A phenylalanine stands out from a helix of the target, a bacterial response regulator receiver domain-containing protein. Around it, a 91-residue minibinder meets a site made of helices and loops.

Target sequence: MPKILIVDDEVDICEMMSFTFDSHGFETFVAHDAAAAFELVKTEDPDLVVSDIRMPKGGGMKLLEDIKNHNADRPKVFLITGYSDNTREEAISAGAEDVLAKPIKLQELVERVTSAI

Starting binder sequence: MTEKELEKKMFKIFDEAKDFEEMKRLLDEVVDQFAKENGLNPTTNAGLGILIKNIIEKYMREKGINSKELRHFMGTFLSERFEIVPPSQQQ

Predicted complex (target, then binder):
């Protein structure tokens, strides 16, 4: 059963994503900031992380950096960006597996995550 | 339509739809009506998505149903309907 860590400061988004991925055969974990997310990376050893890039107490780029410094090969990291956010090249260069620009249909997110693992 | 009325209609759909195709058509219809009457965006309002999720979980709990098929159907229903959008478009 693949493990996914969902990281977003908006609780409702995490609940929607968690239910969606759980219904598609994932074991899901949730964090609302980068520090909590990194602790779960270390303790739960997820296959993939999906993180919003902008969060109040440190963003997804910081989380990506911490993950890659900890283990360059695992987990895979997807970042979700806003419309006008031009961080894709930076994130890919830093080791992100994929960068998805909002708006994102939840079905597309599930398909991309499923294909990456 | 109130949240309780939506719940009652969804429970009836789960009980009476002849297959998942009919279930999807009826759910789309009732959810669209609820969203319109309450001024909610039917594809971007996360609170609506959570309400729908909670109703299906309540249905399964109250009926004692552990249906992987129904849970998968509802996850697909939500994923096909809802989008993650920038904060300015979540309303």
């Amino acid at each position: 059963m693949p493990k996914i860590l969902i990281v977003d400061d908006e609780v409702d988004i995490c609940e929607m994503m968690s239910f969606t991925f759980d219904s598609h055969g994932f074991e899901t974990f949730v964090a609302h900031d980068a520090a909590a997310a990194f602790e779960l990376v270390k303790t739960e050893d997820p296959d993939l992380v999906v993180s919003d890039i902008r969060m109040p107490k440190g963003g997804g780029m910081k989380l990506l950096e911490d993950i890659k410094n900890h283990n360059a090969d695992r987990p895979k990291v997807f970042l979700i960006t806003g419309y006008s956010d031009n961080t894709r090249e930076e994130a890919i260069s830093a080791g992100a597996e994929d960068v998805l620009a909002k708006p994102i249909k939840l079905q597309e997110l599930v398909e991309r995550v499923t294909s990456a693992i | 339509m109130t949240e309780k009325e939506l719940e009652k209609k969804m429970f009836k759909i789960f009980d009476e739809a002849k297959d998942f195709e009919e279930m999807k058509r009826l759910l789309d219809e009732v959810v669209d009506q609820f969203a319109k009457e309450n001024g909610l965006n039917p594809t971007t309002n996360a609170g609506l998505g959570i309400l729908i999720k909670n109703i299906i979980e309540k249905y399964m709990r109250e009926k004692g149903i552990n249906s992987k098929e129904l849970r998968h159907f509802m996850g697909t229903f939500l994923s096909e309907r809802f989008e993650i959008v920038p904060p300015s478009q979540q309303q």

All structures and binding outcomes here are computed, and none has been tested by experiment. Each candidate edits the running best, which at first is the starting binder.

## Candidate 1: T76L

Thr76, in the binder's fourth helix, only grazes target His24. Is T76L worth making?

Prediction: Probably not; binding is expected to fall, so the starting binder stays. Leucine rests against target His24 while binder His72 loses its contact there, an exchange that does not clearly explain the decline.

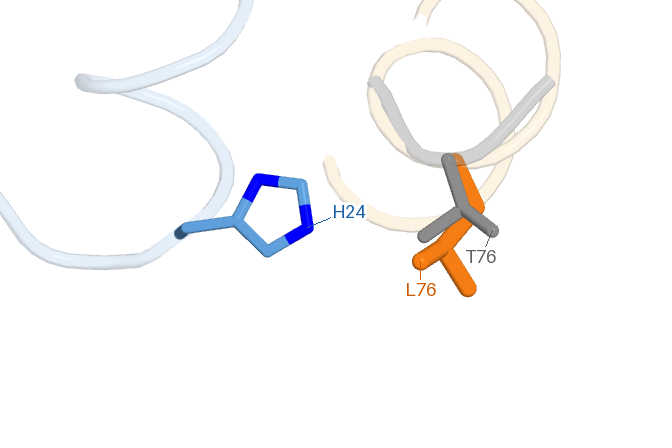
T76L beside target His24, with the old side chain gray, the new one orange and target residues blue. In every panel, a dashed line is a polar contact in that particular model; some don't hold up in repeat predictions, and the text doesn't count them.

## Candidate 2: P86W

Pro86, in the binder's C-terminal loop, lies against target Tyr83 and Lys102. Is P86W a favourable edit?

Prediction: No, it is modelled as strongly unfavourable and is dropped. Tryptophan leaves those partners for target Gly82, which suggests that its large indole ring cannot fit where proline sits.

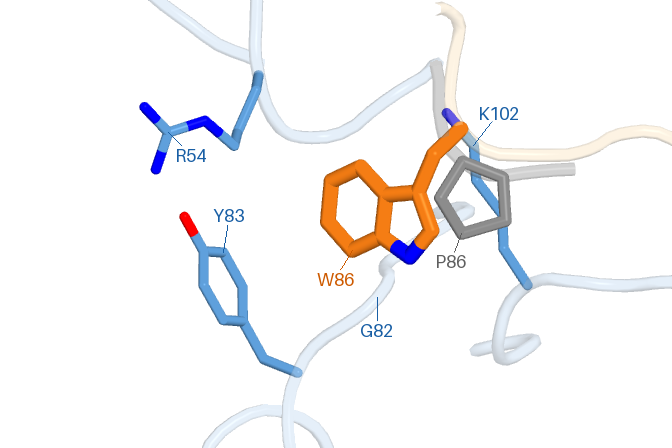
P86W with target Arg54, Gly82, Tyr83 and Lys102.

## Candidate 3: A46M

Ala46, in the binder's third helix, scarcely reaches target Asp12, Ile13 and Met16. Does A46M make the binder less sticky?

Prediction: No, it is predicted to be stickier, and A46M joins the running best. Methionine settles against target Met16, probably burying nonpolar surface that alanine is too short to cover. Elsewhere, binder Ile84 gains contact with target Ile13, and binder Met74 leaves target Phe19.

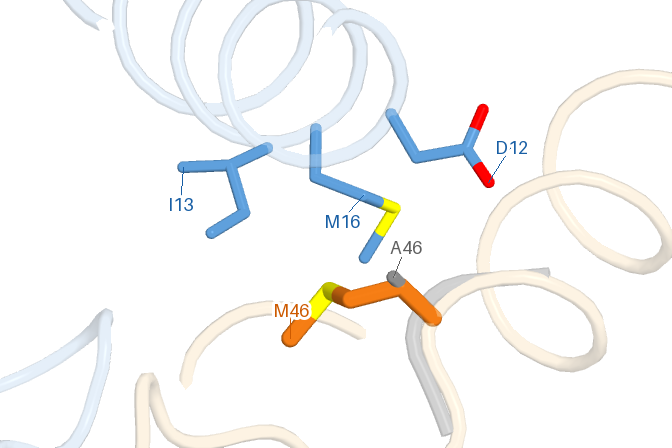
A46M with target Asp12, Ile13 and Met16.

## Candidate 4: S79G

Ser79, in the binder's fourth helix, touches target Leu106 and Gln107 and shares a backbone hydrogen bond with the latter. Is S79G worthwhile?

Prediction: Probably, yes. A gain in binding is predicted, and the edit is kept. Glycine bonds to the backbones of target Leu106 and Gln107, and the backbone of binder Arg81 now bonds to target Lys105. Removing the side chain may let the main chains draw closer.

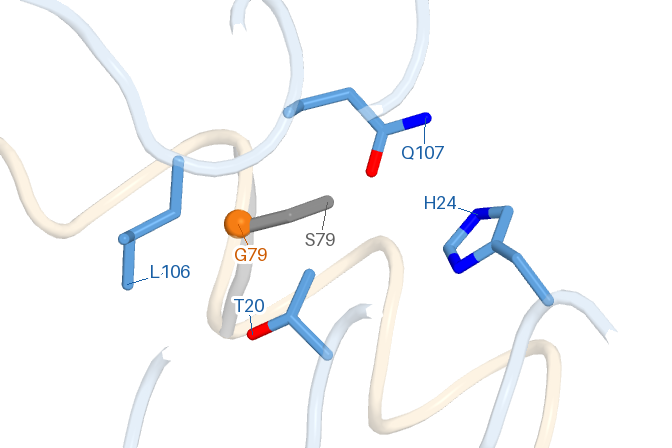
S79G with target Thr20, His24, Leu106 and Gln107.

## Candidate 5: E83V

Glu83, in the binder's loop, leans on target Lys105. Does E83V favour binding?

Prediction: It is computed to be neutral and is not kept. Valine adds contact with target Pro103 and Ile104, but binder Arg81 loses its bond to target Lys105, and the effects may cancel.

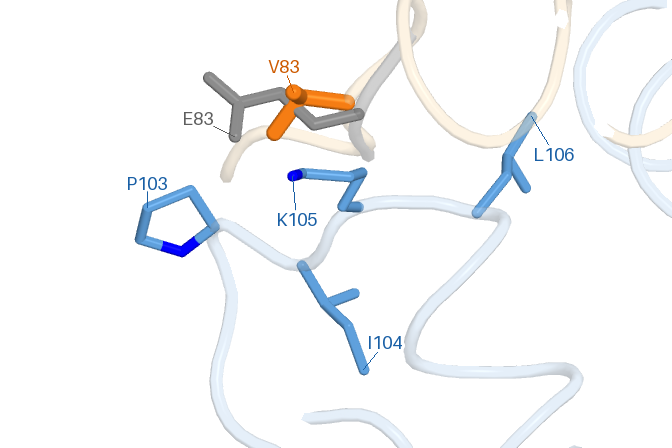
E83V with target Pro103, Ile104 and Lys105.

## Candidate 6: R71Q

Arg71, in the fourth helix of the running best, touches target Ser23. With R71Q, does the binder hold less tightly?

Prediction: No, an equally tight hold is expected, and arginine stays. Gln71 hydrogen-bonds through its backbone to target Ser23, perhaps offsetting contacts lost by binder Met74 and Arg81.

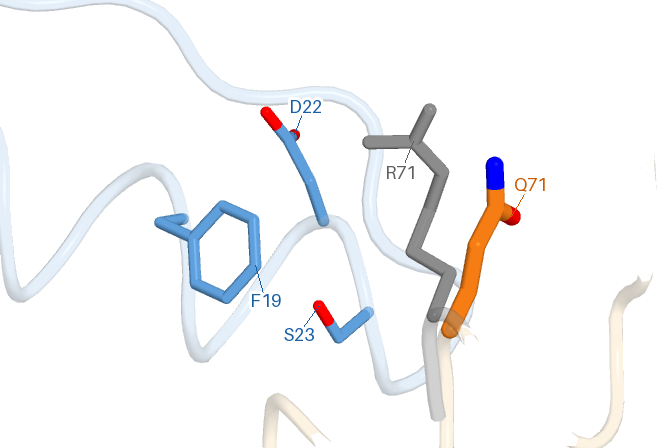
R71Q with target Phe19, Asp22 and Ser23.

## Candidate 7: E83L

Binder Glu83 still rests against target Lys105. Is E83L worth it?

Prediction: Not for binding; no change is expected, and the running best stands. Leucine keeps the same partner, while binder Arg81 loses its backbone bond. A negative charge seems unnecessary here, even beside a lysine.

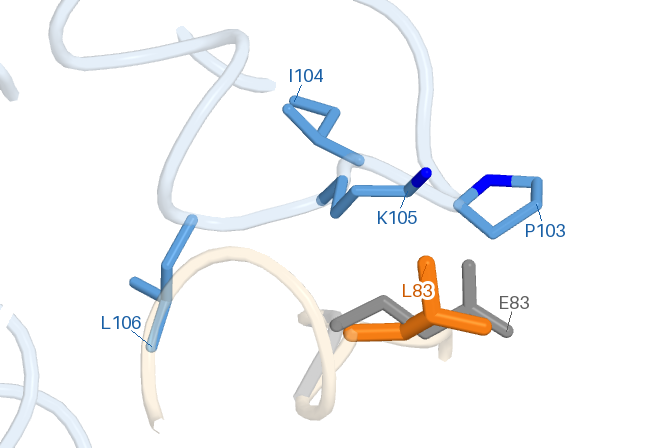
E83L with the target stretch from Pro103 to Leu106.

## Candidate 8: I50L

Ile50, in the binder's third helix, covers target Asp12, Glu15 and Met16. Is I50L favourable?

Prediction: It is modelled as neither helpful nor harmful, so isoleucine remains. Leucine covers the same residues, as might be expected of an isomer. Binder Arg71 gains a salt bridge to target Asp22, and binder Arg81 loses its backbone bond.

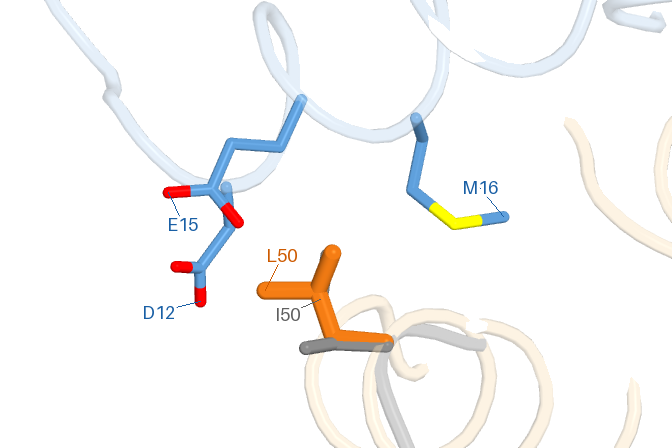
I50L with target Asp12, Glu15 and Met16.

## Candidate 9: E83I

E83I puts a branched, nonpolar side chain in place of the binder glutamate that touches target Lys105. Does the binder become less sticky?

Prediction: No, it is predicted to be equally sticky, and the edit is set aside. Like valine, isoleucine spans target Pro103, Ile104 and Lys105 while the bond from binder Arg81 disappears. Wider coverage of this loop appears to bring no net benefit.

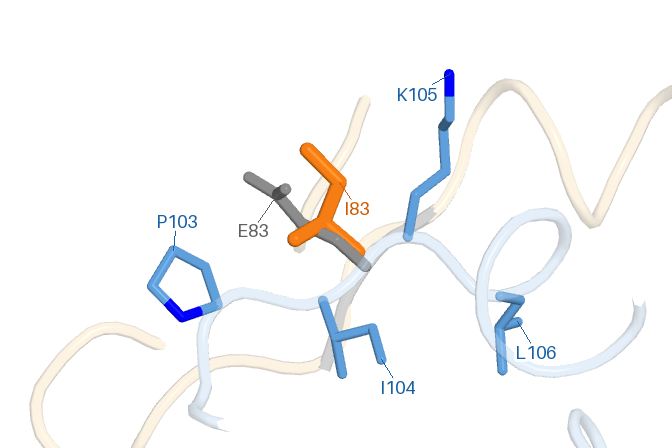
E83I with target Pro103, Ile104 and Lys105.

## Candidate 10: V85S

Val85, in the binder's loop, just brushes target Lys102 and Pro103. Is V85S worth making?

Prediction: Not for binding, which is expected to stay level; valine is retained. Serine is similarly peripheral, which probably explains the tolerance. Binder Glu83 and Pro86 gain contact with target Pro103, while binder Met74 and Gln90 lose their partners.

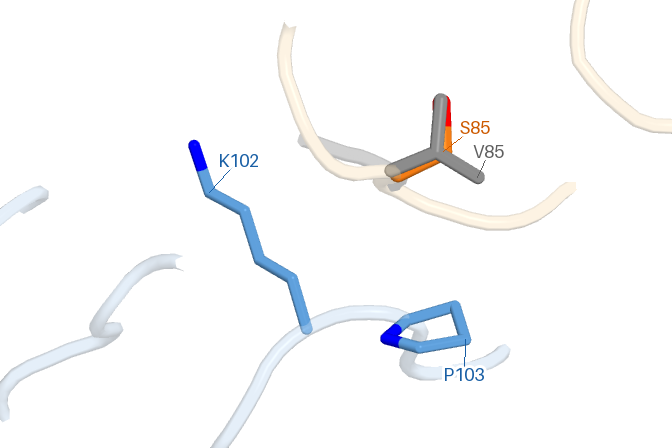
V85S with target Lys102 and Pro103.

## Candidate 11: I50L, G79L and F82W

Binder Ile50 covers target Asp12, Glu15 and Met16, and binder Gly79 bonds to the backbones of target Leu106 and Gln107. In the binder's loop, Phe82 touches target Met16 and bonds to the Leu106 backbone. Are I50L, G79L and F82W favourable together?

Prediction: No, they are computed to be very unfavourable and are discarded. Binder Leu50 and Trp82 keep the earlier contacts. Binder Leu79 presses against target Thr20, His24, Leu106, Gln107 and Val110 but lacks the backbone bond to Leu106, and binder Glu80 and Arg81 lose contacts. Since I50L alone is neutral, bulk at position 79, 82 or both is the likely cause.

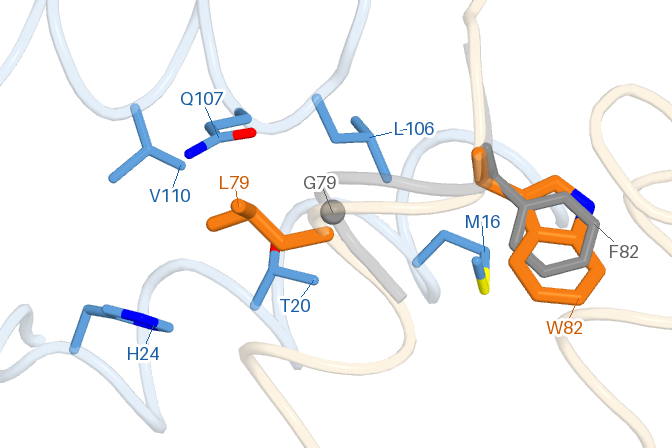
G79L and F82W with target Met16, Thr20, His24, Leu106, Gln107 and Val110.

## Candidate 12: I56Y, R71F and E83T

Ile56, in the binder's third helix, skims target Phe19, while binder Arg71 and Glu83 touch target Ser23 and Lys105, respectively. Do I56Y, R71F and E83T loosen the binder's hold?

Prediction: No, a tighter hold is predicted, and all three enter the running best. Binder Tyr56 meets target Phe19, and binder Phe71 meets target Phe19, Asp22 and Ser23. Binder Thr83 spans target Pro103 to Lys105, while binder Glu57, Arg81 and Gln90 lose contacts. Enclosing the target's phenylalanine with aromatic rings plausibly helps, though this candidate cannot separate the edits.

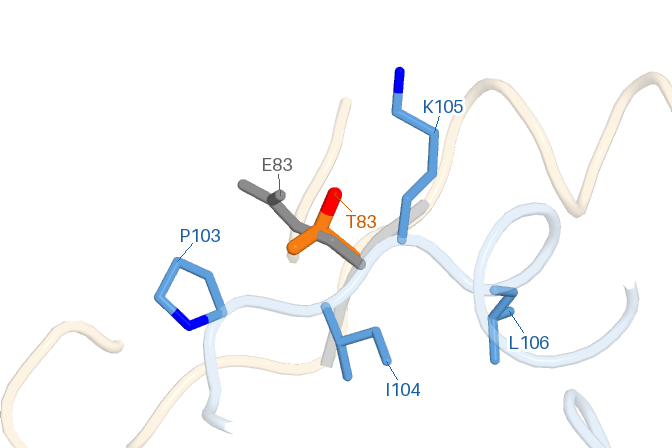
E83T with target Pro103, Ile104, Lys105 and Leu106.

## Candidate 13: I84M

Ile84, in the binder's loop, nestles among target Ile13, Met17, Lys102, Ile104 and Leu106, pairing its backbone with that of Ile104. Is I84M worthwhile?

Prediction: Not for binding; no change is expected, so isoleucine stays. Methionine preserves these interactions and also reaches target Ile80, suggesting that the pocket has spare depth but offers little for filling it.

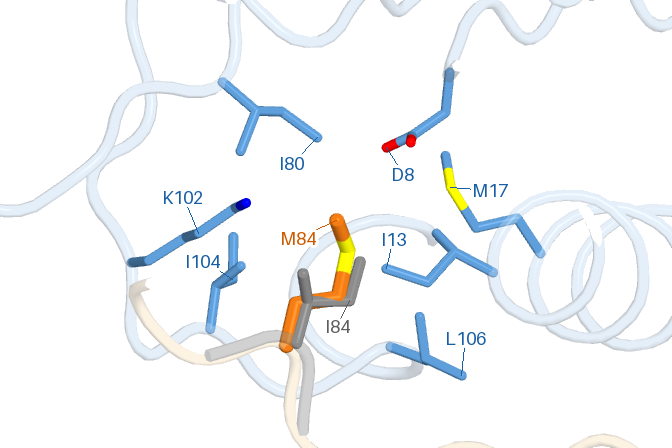
I84M with target Ile13, Met17, Ile80, Lys102, Ile104 and Leu106.

## Candidate 14: I84L

Binder Ile84 occupies that same largely nonpolar pocket, which includes target Met17. Is I84L a favourable edit?

Prediction: It is modelled as neutral and is not carried forward. Leucine misses target Met17 but retains the other contacts and the backbone bond. The pocket seems to accept nonpolar side chains of similar size.

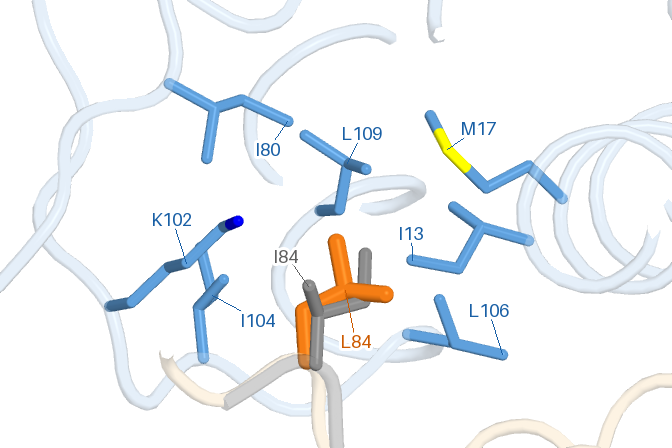
I84L with target Ile13, Met17, Lys102, Ile104 and Leu106.

## Candidate 15: P86Y

Binder Pro86 still lies against target Tyr83 and Lys102. Does P86Y make the binder less sticky?

Prediction: No, it is expected to be about as sticky, and proline remains. Tyrosine keeps those partners, touches target Gly82 and hydrogen-bonds to the backbone of target Tyr83. Holding on to the original contacts may be why it is tolerated where tryptophan is not.

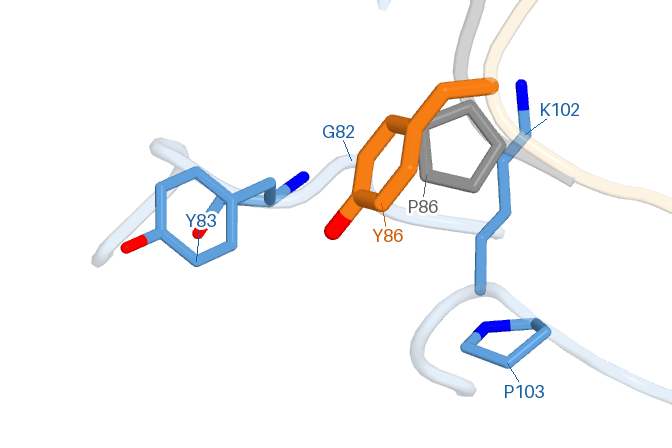
P86Y with target Gly82, Tyr83 and Lys102.

## Candidate 16: T83E

Binder Thr83 touches target Pro103, Ile104 and Lys105. Is it worth restoring glutamate with T83E?

Prediction: Not for binding, which is predicted to hold steady; threonine stays. Glutamate touches only target Lys105, and binder Ile84 and Pro86 shed some packing. This suggests that the gain in candidate 12 comes from I56Y, R71F or both.

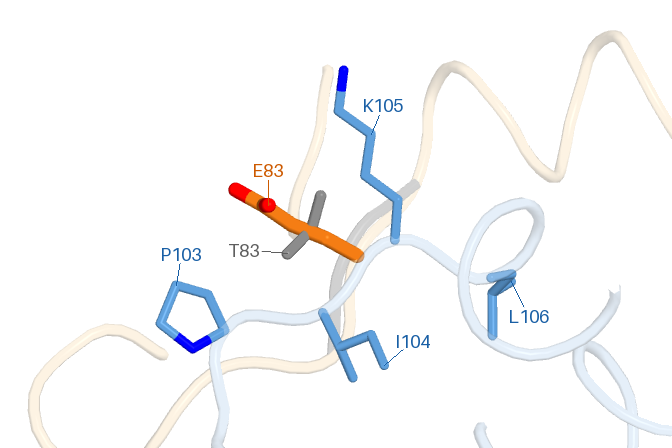
T83E with target Pro103, Ile104 and Lys105.

## Candidate 17: T76Y

In the running best, Thr76 hydrogen-bonds to target His24. Does T76Y favour binding?

Prediction: It is computed to be neutral and is left out. Tyrosine lies against target Gln107 instead, and binder Gln90 regains a hydrogen bond to target Glu10. Binder Glu80 forms a salt bridge with target Lys105 but nears the like charge of target Glu111, so gains and costs may balance.

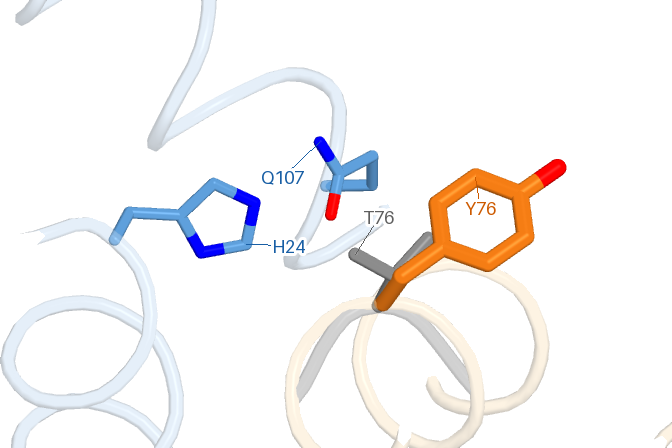
T76Y with target His24 and Gln107.

## Candidate 18: H72D

His72, in the binder's fourth helix, touches target His24 and hydrogen-bonds to the backbone of target Ser23. Does H72D weaken the binder's grip?

Prediction: No, a similar grip is predicted, and histidine is retained. Aspartate hardly reaches target Ser23 and binder Thr76 loses its hydrogen bond, while binder Met46 gains contact with target Asp12. The lost interactions apparently contribute little.

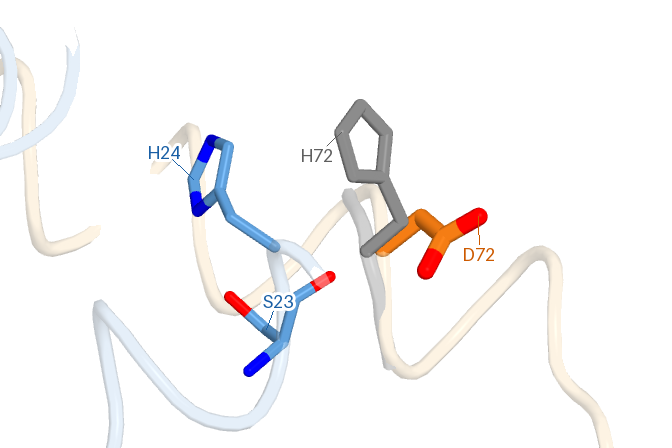
H72D with target Ser23 and His24.

## Candidate 19: G79P, I84V and P86Q

Binder Gly79 bonds to the backbones of target Leu106 and Gln107, binder Ile84 fills the pocket by target Ile13 and Met17, and binder Pro86 meets target Tyr83 and Lys102. Are G79P, I84V and P86Q worth making together?

Prediction: Probably not; binding is expected to fall, and none is kept. Binder Pro79 touches target Thr20, Leu106 and Gln107 but, lacking an amide hydrogen, forms no bond to Leu106. Binder Val84 keeps its backbone bond yet lies against only target Lys102 and Leu106, and binder Gln86 shifts to target Gly82. Contacts with target His24 also vanish. Any of the edits could be responsible.

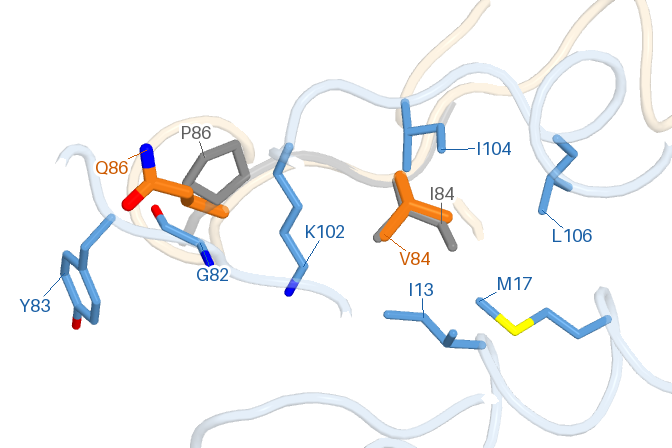
I84V and P86Q with target Ile13, Met17, Gly82, Tyr83, Lys102 and Leu106.

## The overall best

Candidate 12 is the overall best, carrying A46M, I56Y, R71F, S79G and E83T. It is predicted to bind far better than the starting binder, and its interface is modelled with confidence.

Final binder sequence: MTEKELEKKMFKIFDEAKDFEEMKRLLDEVVDQFAKENGLNPTTNMGLGILIKNIYEKYMREKGINSKELFHFMGTFLGERFTIVPPSQQQ

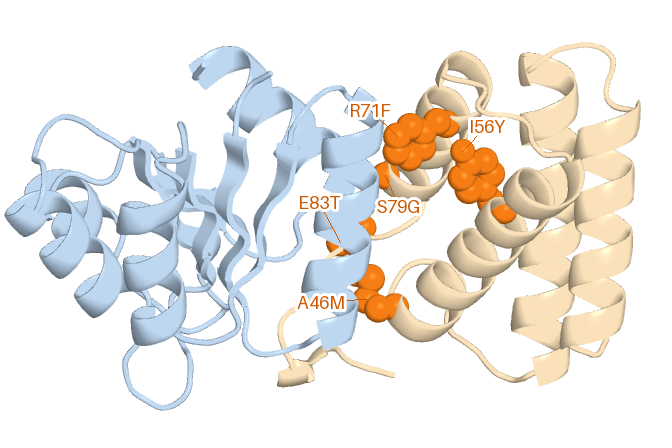
The final complex, with the target pale blue, the binder pale orange and side chains that differ from the start as orange spheres.

## What this target wants

The predictions favour nonpolar cover for target Met16 and Phe19. At binder position 46, methionine does better than alanine, joining binder Ile50, Leu78 and Phe82 around target Met16. Aromatic rings at binder positions 56 and 71 appear to suit target Phe19, although their separate contributions are unknown.

Along target Ile104 to Gln107, the predictions favour close backbone pairing, with glycine at binder position 79 and isoleucine, leucine or methionine at 84. Binder position 86 accepts proline or tyrosine, which stay against target Tyr83 and Lys102. Binder positions 72, 83 and 85 tolerate the edits tried.

The predictions argue against leucine at binder position 76 and especially tryptophan at 86. Less certainly, because these edits appear only in combinations, they discourage leucine or proline at 79, tryptophan at 82, valine at 84 and glutamine at 86.